Client: My target is the Holliday junction resolvase of Helicobacter pullorum: MKITIENVNPPSINHYWLGNGYHRYISKKGIEFKRLLALKAKEAGAKLSNEQIKMQIIWSYKGNRRRDIDNILKPILDGLEGVCYHNDTQITTLQVQKILGTKDKLEIIITKLI

My starting binder is this nanobody: QVQLVETGGGLVQAGGSLRLSCAASGSTFSIFRMGWFRQAPGKEREFVATIHTVTDNTYYADSVKGRFTISRDNGKNMVYLQMHSLKPEDTAIYYCAASFSNGRLTLENANYWGQGTQVTVSS

Predicted complex (target, then binder):
């Protein structure tokens, strides 16, 4: 299964969860990303299963913004939990690639492992 | 700040059917899971069913699978629990719950609760 989202930058984990020390919530931009990701996964034919999976994330970005590759992982994994898999413990292989390009694009490939 | 209001509870004979409704109002854009829990007298509140508000993916407790169906009204903040083949052990207060989480709805991750509606199944 392949999820493709054009013209998007995943939020950084540093700006995804907000709180005042007693209450934790998802930022407005985080909510928008999470909804978009769930919608695109549904359009790609996502179905929940208990199978182990391999996940490949290809993040293409434009410009000179410094973006740590690991800061975008938690928002993506959170956005797909309950949509593509029940729990992230089902992910036995995770590959992430960050590519400087001419446009912002996120591609997520989920493969069932036999 | 989400408010949940349940309706549709009542008394029904074993083998009968009921449909519960849960209306959500307020800042519902942030809600990714809605569902139902129930609490029988002297017992802990237990999970019944959940639905994802974007994908409509559903999940059921084993004790209700095949008898209960959770659904929602697209574009309206309504969630329904259609209950068939009711048993005396289904007697409980049924609570609607909502969560910011995509994952399975749990007691720990539920952010909002309704007041509950009584379901009583007589033998």
């Amino acid at each position: 299964m392949k999820i493709t989202i054009e013209n998007v930058n995943p939020p950084s984990i540093n700006h995804y969860w907000l709180g005042n020390g007693y209450h934790r919530y998802i930022s407005k931009k985080g909510i928008e990303f999470k909804r978009l990701l769930a919608l695109k996964a549904k359009e790609a034919g996502a179905k929940l299963s208990n199978e182990q999976i391999k996940m490949q994330i290809i993040w293409s970005y434009k410009g000179n913004r410094r973006r740590d590759i690991d800061n975008i992982l938690k928002p993506i994994l959170d956005g797909l939990e309950g949509v593509c898999y029940h729990n992230d413990t089902q992910i036995t292989t995770l590959q992430v690639q960050k590519i400087l390009g001419t446009k912002d694009k996120l591609e997520i490939i989920i493969t069932k492992l036999i | 700040q989400v408010q949940l209001v349940e309706t549709g509870g009542g008394l029904v004979q074993a083998g009968g059917s009921l449909r519960l409704s849960c209306a959500a109002s307020g800042s519902t854009f942030s809600i990714f899971r809605m569902g139902w829990f129930r609490q029988a007298p002297g017992k802990e509140r237990e999970f019944v069913a959940t639905i994802h508000t974007v994908t409509d993916n559903t999940y059921y407790a084993d004790s209700v699978k095949g008898r209960f169906t959770i659904s929602r009204d697209n574009g309206k903040n309504m969630v329904y629990l259609q209950m068939h083949s009711l048993k005396p052990e289904d007697t409980a207060i049924y609570y609607c719950a909502a969560s910011f989480s995509n994952g399975r709805l749990t007691l720990e991750n539920a952010n909002y609760w309704g007041q509950g509606t009584q379901v009583t199944v007589s033998s």

Where do they meet?

Consultant: On a helical stretch of the target and its neighbouring loops. All structures and outcomes here are computed, with nothing measured. Numbering is sequential along each chain, not an antibody scheme.

Of the binder's three recognition loops, CDR1 sets F29 and F32 against target I31 and R35, while its R33 hydrogen-bonds to the backbone of target G82. In CDR2, H52, V54 and T55 cover target A38, L39, K42 and V83, and D56 forms a salt bridge with that lysine. In CDR3, F100 and N102 meet target K34.

Client: Should I expect N102F to boost binding?

Consultant: No, expect a steep decline. Binder N102 rests on target K34 and hydrogen-bonds to the target backbone at D78 and G79. With phenylalanine, no reliable binding mode emerges, perhaps because the ring is too bulky here. The starting design remains our template, the best so far.

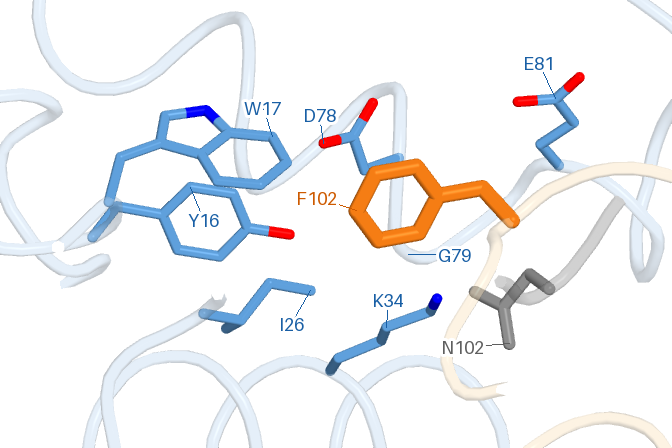
N102F near target K34, D78 and G79, with the old side chain gray, the new one orange and target residues blue. In every panel, a dashed line is a polar contact in that particular model; some don't hold up in repeat predictions, and the text doesn't count them.

Client: Claim: the H52G design binds better than the template. Agree or disagree?

Consultant: Disagree; it is predicted to bind far worse. Binder H52 lies against target V83. Glycine removes that side chain and may loosen CDR2, which could explain why the design cannot be placed with confidence.

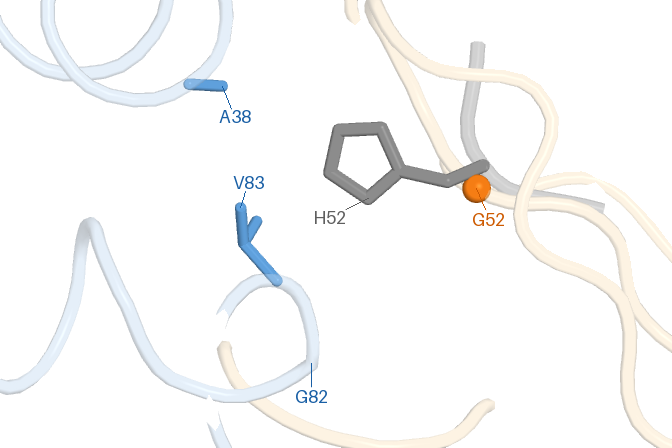
H52G laid onto the earlier design's pose, beside target A38, G82 and V83.

Client: Say we engineer I31N into the binder. Gain, loss, or no real change?

Consultant: A large predicted loss. Binder I31, in CDR1, only grazes target R35, yet asparagine leaves the docking uncertain. So slight a contact does not explain the result.

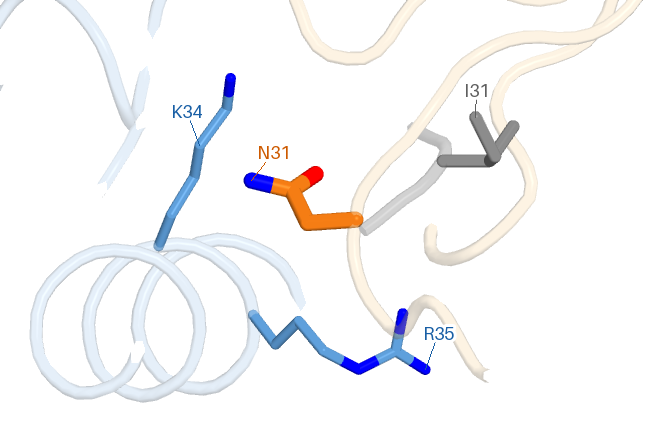
Binder mutation I31N laid onto the earlier pose, near target K34 and R35.

Client: Should I expect F32Y to help?

Consultant: No, expect a sharp drop. Binder F32 nestles among target I31, K34 and R35, and the tyrosine design finds no dependable fit. Lysine and arginine have greasy stems beneath their charged tips, so this spot may suit a plain ring and accommodate a hydroxyl poorly.

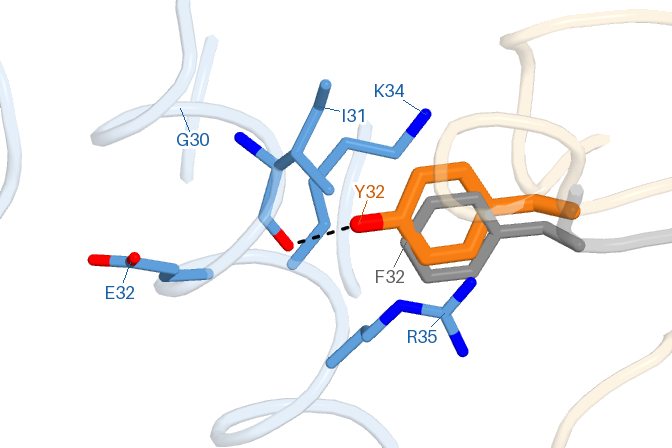
F32Y among target I31, E32, K34 and R35.

Client: Claim: S30G+T55V+F100Q beats the template. Agree or disagree?

Consultant: Agree, it is predicted to bind better. Binder position 30, in CDR1, brushes target I31 either way. V55 replaces a hydroxyl with a methyl, keeping target A38 and K42 but leaving V83. Q100 retains the backbone hydrogen bond to target K34 and adds packing against Y25.

Elsewhere, binder N57 bonds to the target's G82 backbone and binder N102 reaches target E81, while the binder's D56 salt bridge goes. No mutation can be credited alone; all three enter the template.

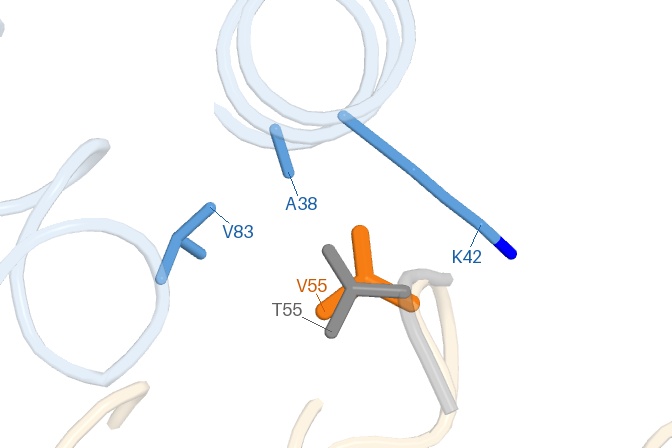
T55V beside target A38, K42 and V83.

Client: Say we add S101T. Gain, loss, or no real change?

Consultant: No real change is predicted. Serine and threonine at this CDR3 position both skim target K34, so the extra methyl seems to add little. The template keeps serine.

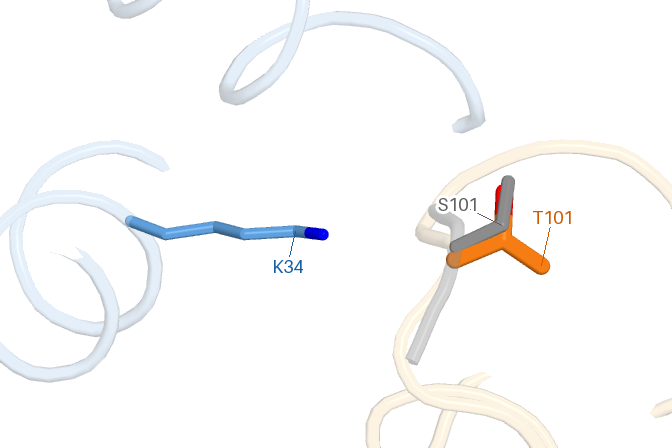
S101T next to target K34.

Client: Should I expect F29Y+F32N+R104N to boost binding?

Consultant: No, expect a large decline. In the template, F29 and F32 cover the target helix from I31 to R35, and CDR3's R104 just reaches target H86. The new design has no convincing placement. I suspect the loss of F32, since tyrosine also fares badly there, but the mutations are confounded.

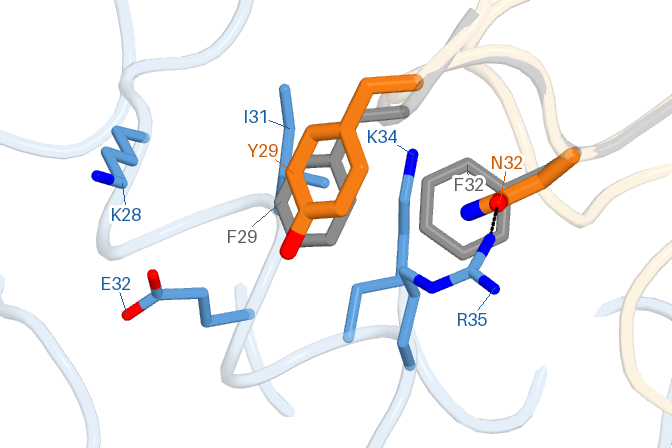
F29Y and F32N with target K28, I31, E32, K34 and R35.

Client: Claim: F29E makes a better binder. Agree or disagree?

Consultant: Disagree; predicted binding is about equal. Binder F29 lies across target I31, E32 and R35, whereas glutamate only brushes I31 and R35. The ring's packing looks dispensable, or attraction to the arginine may offset its loss. The template keeps F29.

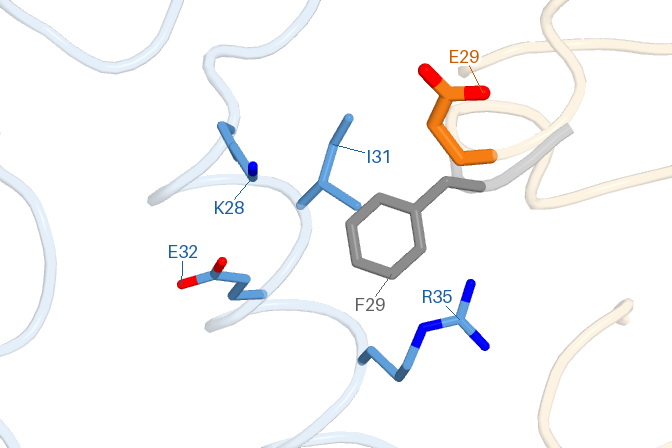
F29E near target K28, I31, E32 and R35.

Client: Say we introduce H52I+S101F+R104L. Gain, loss, or neither?

Consultant: A heavy predicted loss. The template's contacts here are all light: H52 with target A38, G82 and V83, S101 with target K34, and R104 with target H86. With hydrophobic replacements no trustworthy pose appears, and the contacts do not reveal which mutation matters.

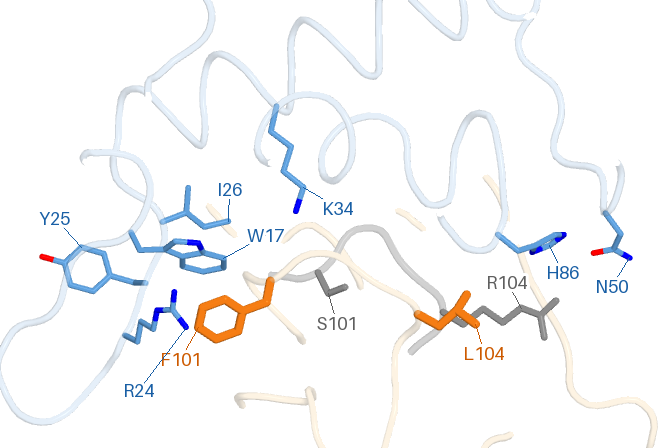
S101F and R104L with target W17, Y25, K34, N50 and H86.

Client: Should I expect a boost from R33P+V54I+S101I?

Consultant: No, expect a decline. Proline drops binder R33's faint contact with target G82. I54 covers target R35, A38 and L39 just as valine does, and I101 gains target W17 and a backbone hydrogen bond to K34. Binder H52 and Y59 also gain packing, but F32 loses target I31, Q100 loses target Y25, and N102 stops packing against target K34. The loops may be trading useful contacts for poorer ones.

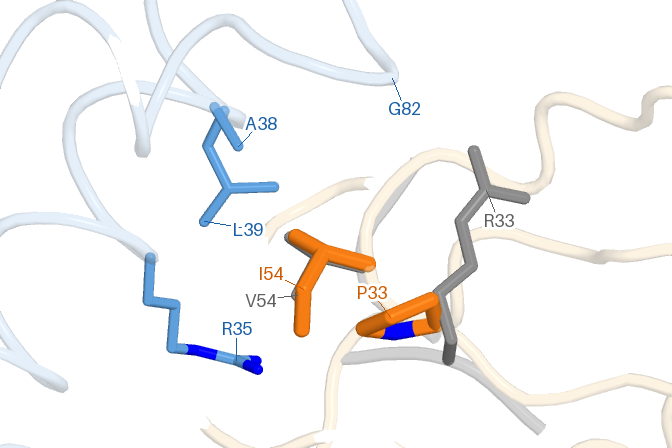
V54I and R33P with target R35, A38, L39 and G82.

Client: Claim: Y59Q improves on the template. Agree or disagree?

Consultant: Agree, modelled binding improves. Binder Y59, in CDR2, has no stable target contact, while glutamine lightly meets target L48 and H86. The binder regains R33's bond to the target G82 backbone and D56's salt bridge to target K42, though Q100 leaves target Y25 and N102 stops packing against target E81. The benefit may therefore be partly indirect. Y59Q joins the template.

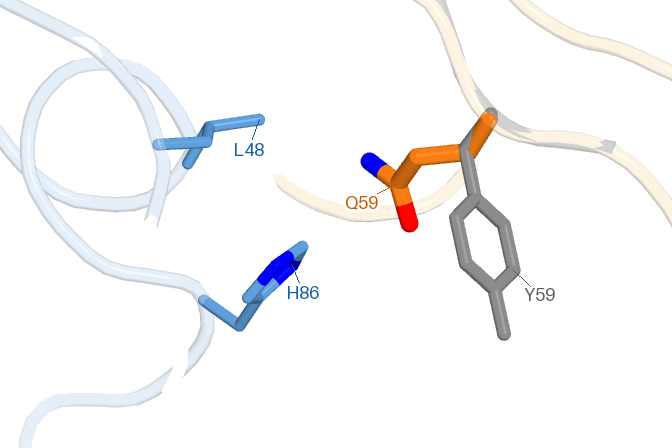
Y59Q beside target L48 and H86.

Client: Say we engineer in V55G+Q100L+S101T. Gain, loss, or no real change?

Consultant: A large loss is predicted, with no clear docking. Glycine removes the side chain covering target A38 and K42, and leucine strips the amide from binder Q100, whose backbone bonds to target K34. Since S101T alone is neutral on an earlier template, the other two are likelier causes.

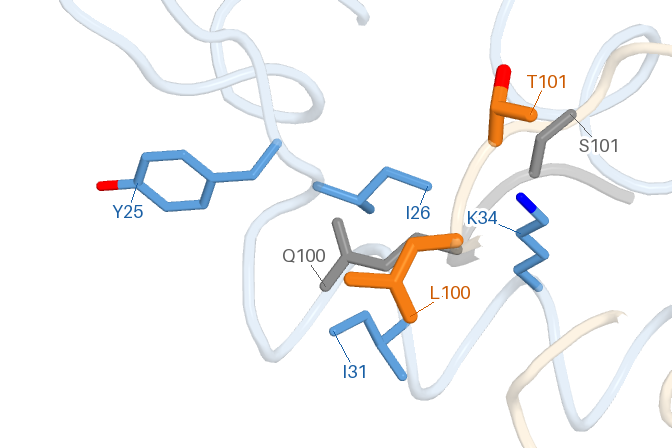
Q100L and S101T laid onto the earlier pose, near target Y25, I26, I31 and K34.

Client: Should I expect F29S+S101N+N102D to strengthen binding?

Consultant: No, expect it to weaken. Binder S29 keeps only a trace of contact with target I31, and N101 grazes target K34 as serine does. D102 forms a salt bridge with that lysine but gives up bonds to the target backbone at D78, G79 and E81. Binder R104 settles against target H86, while D56 loses its salt bridge. Negative charge may sit poorly near the target's acidic loop, though this design cannot isolate that.

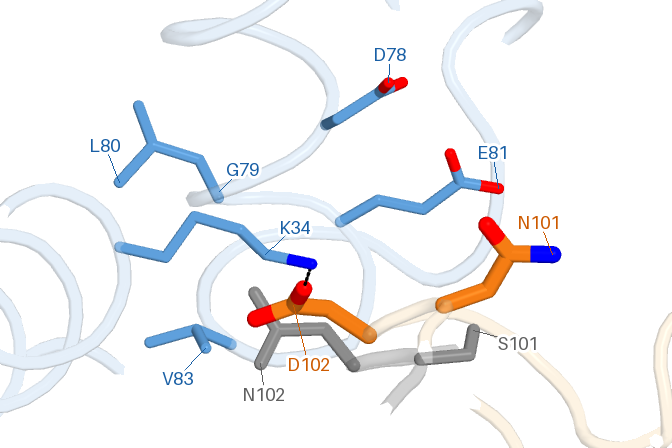
N102D and S101N with target K34, D78, G79 and E81.

Client: Claim: F32V+R33P+V55F is the better binder. Agree or disagree?

Consultant: Disagree; the prediction is far worse, and the pose is unresolved. The binder loses F32's ring on the target helix and the R33 side chain that bonds to target G82, while position 55 grows bulkier beside target A38 and K42. Any of these could contribute.

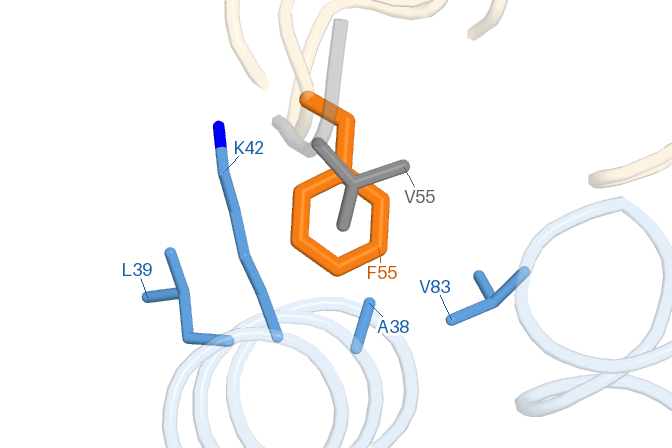
V55F beside target A38, L39, K42 and V83.

Client: Say we make N102G. Gain, loss, or no real change?

Consultant: A predicted gain. Asparagine's packing against target K34 and its bonds to the D78, G79 and E81 backbone give way to glancing contacts with target K34, E81 and G82. Meanwhile binder H52 packs against target G82, N57 hydrogen-bonds to target K42, and Q59 to target H86, although the binder's R33 bond and D56 salt bridge disappear. A small, flexible residue may let the rest of the interface seat better. The template takes N102G.

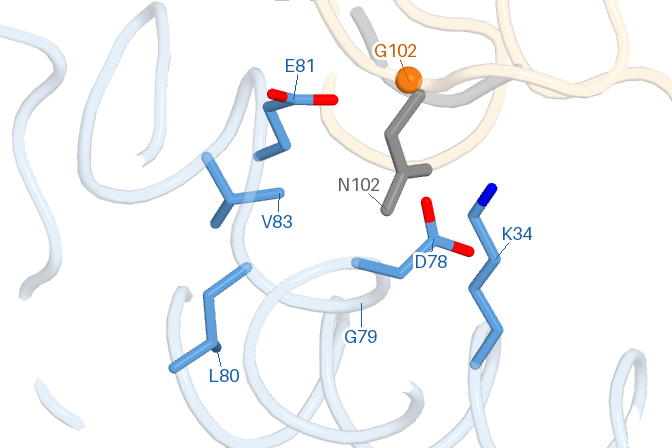
N102G with target K34, D78, G79 and E81.

Client: Should I expect V55N+G103A+R104F to boost binding?

Consultant: No, expect a decline. Binder N55 keeps target K42 but loses A38. In CDR3, A103 presses closer than glycine to target E81, but F104 forfeits arginine's hydrogen bond to target N50 and its packing against H86. Binder H52, V54 and N57 lose contacts too. The cost is plausibly spread over both loops.

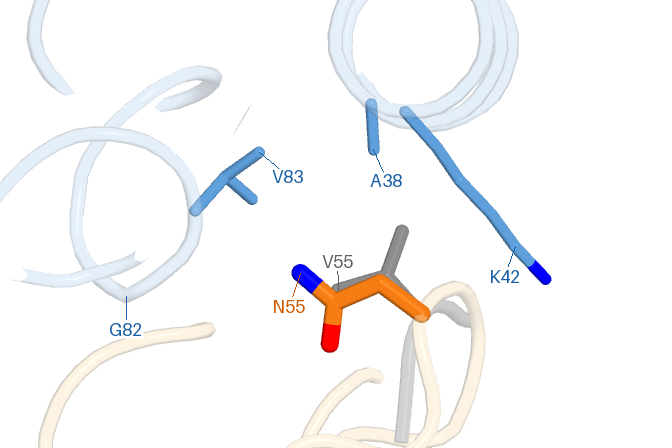
V55N near target A38, K42, G82 and V83.

Client: Claim: F32E outperforms the template. Agree or disagree?

Consultant: Disagree; it is predicted to bind much worse. Glutamate keeps contact with target K34 and adds a salt bridge to it, but abandons target I31 and R35. Binder Q100 also loses its current hold on target Y25 and the I26 backbone. A charge pair apparently cannot replace the ring's broad packing.

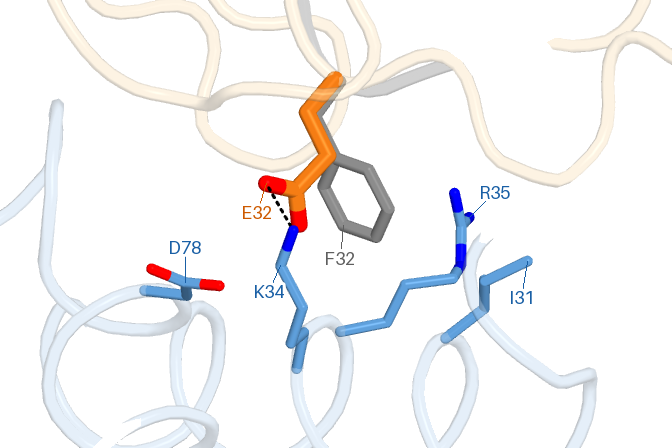
F32E with target I31, K34, R35 and D78.

Client: Say we engineer in G102L. Gain, loss, or no real change?

Consultant: A large predicted loss. Where glycine hardly meets the target, leucine reaches target Y16, W17 and D78. However, binder Q100 loses target Y25 and its hydrogen bonds with target I26 and K34. Bulk here probably displaces CDR3, which also fits the phenylalanine result.

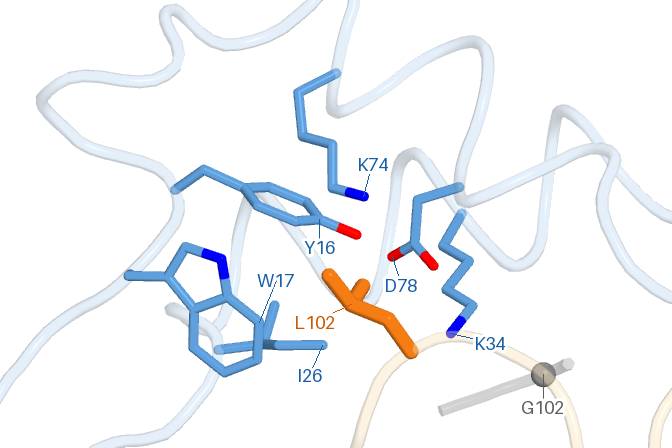
G102L with the old binder laid onto the new pose, near target Y16, W17, I26, K34 and D78.

Client: Which design is best overall?

Consultant: The one carrying S30G+T55V+Y59Q+F100Q+N102G. It is predicted to bind far better than the start, though its modelled interface is only moderately confident. Its sequence is: QVQLVETGGGLVQAGGSLRLSCAASGSTFGIFRMGWFRQAPGKEREFVATIHTVVDNTQYADSVKGRFTISRDNGKNMVYLQMHSLKPEDTAIYYCAASQSGGRLTLENANYWGQGTQVTVSS

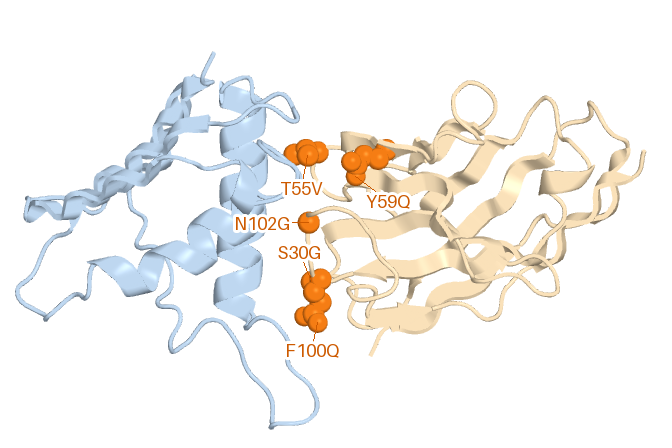
The final complex, with the target pale blue, the binder pale orange and side chains that differ from the start as orange spheres.

Client: What does this target want from a binder?

Consultant: The predictions favor nonpolar cover for its helix. That means binder F32 against target I31, K34 and R35, and compact valines at 54 and 55 around target A38. Binder F29 adds packing but tolerates glutamate.

Around that core they favor polar side chains: binder H52 against target G82 and V83, N57 bonding to target K42 and G82, Q59 to target H86, Q100 to the target backbone at R24 and I26, and R104 to target N50. Support for binder positions 54, 55, 57, 100 and 104 is less direct, coming only from modelled contacts or combined mutations. At binder position 102, glycine fares best of the residues tried.

The predictions argue against replacing binder F32, even with tyrosine, against cutting H52 down to glycine or turning binder I31 into asparagine, and against bulky side chains at 102. They also caution against accepting a new salt bridge or hydrophobic contact at the expense of the existing fit around target K34.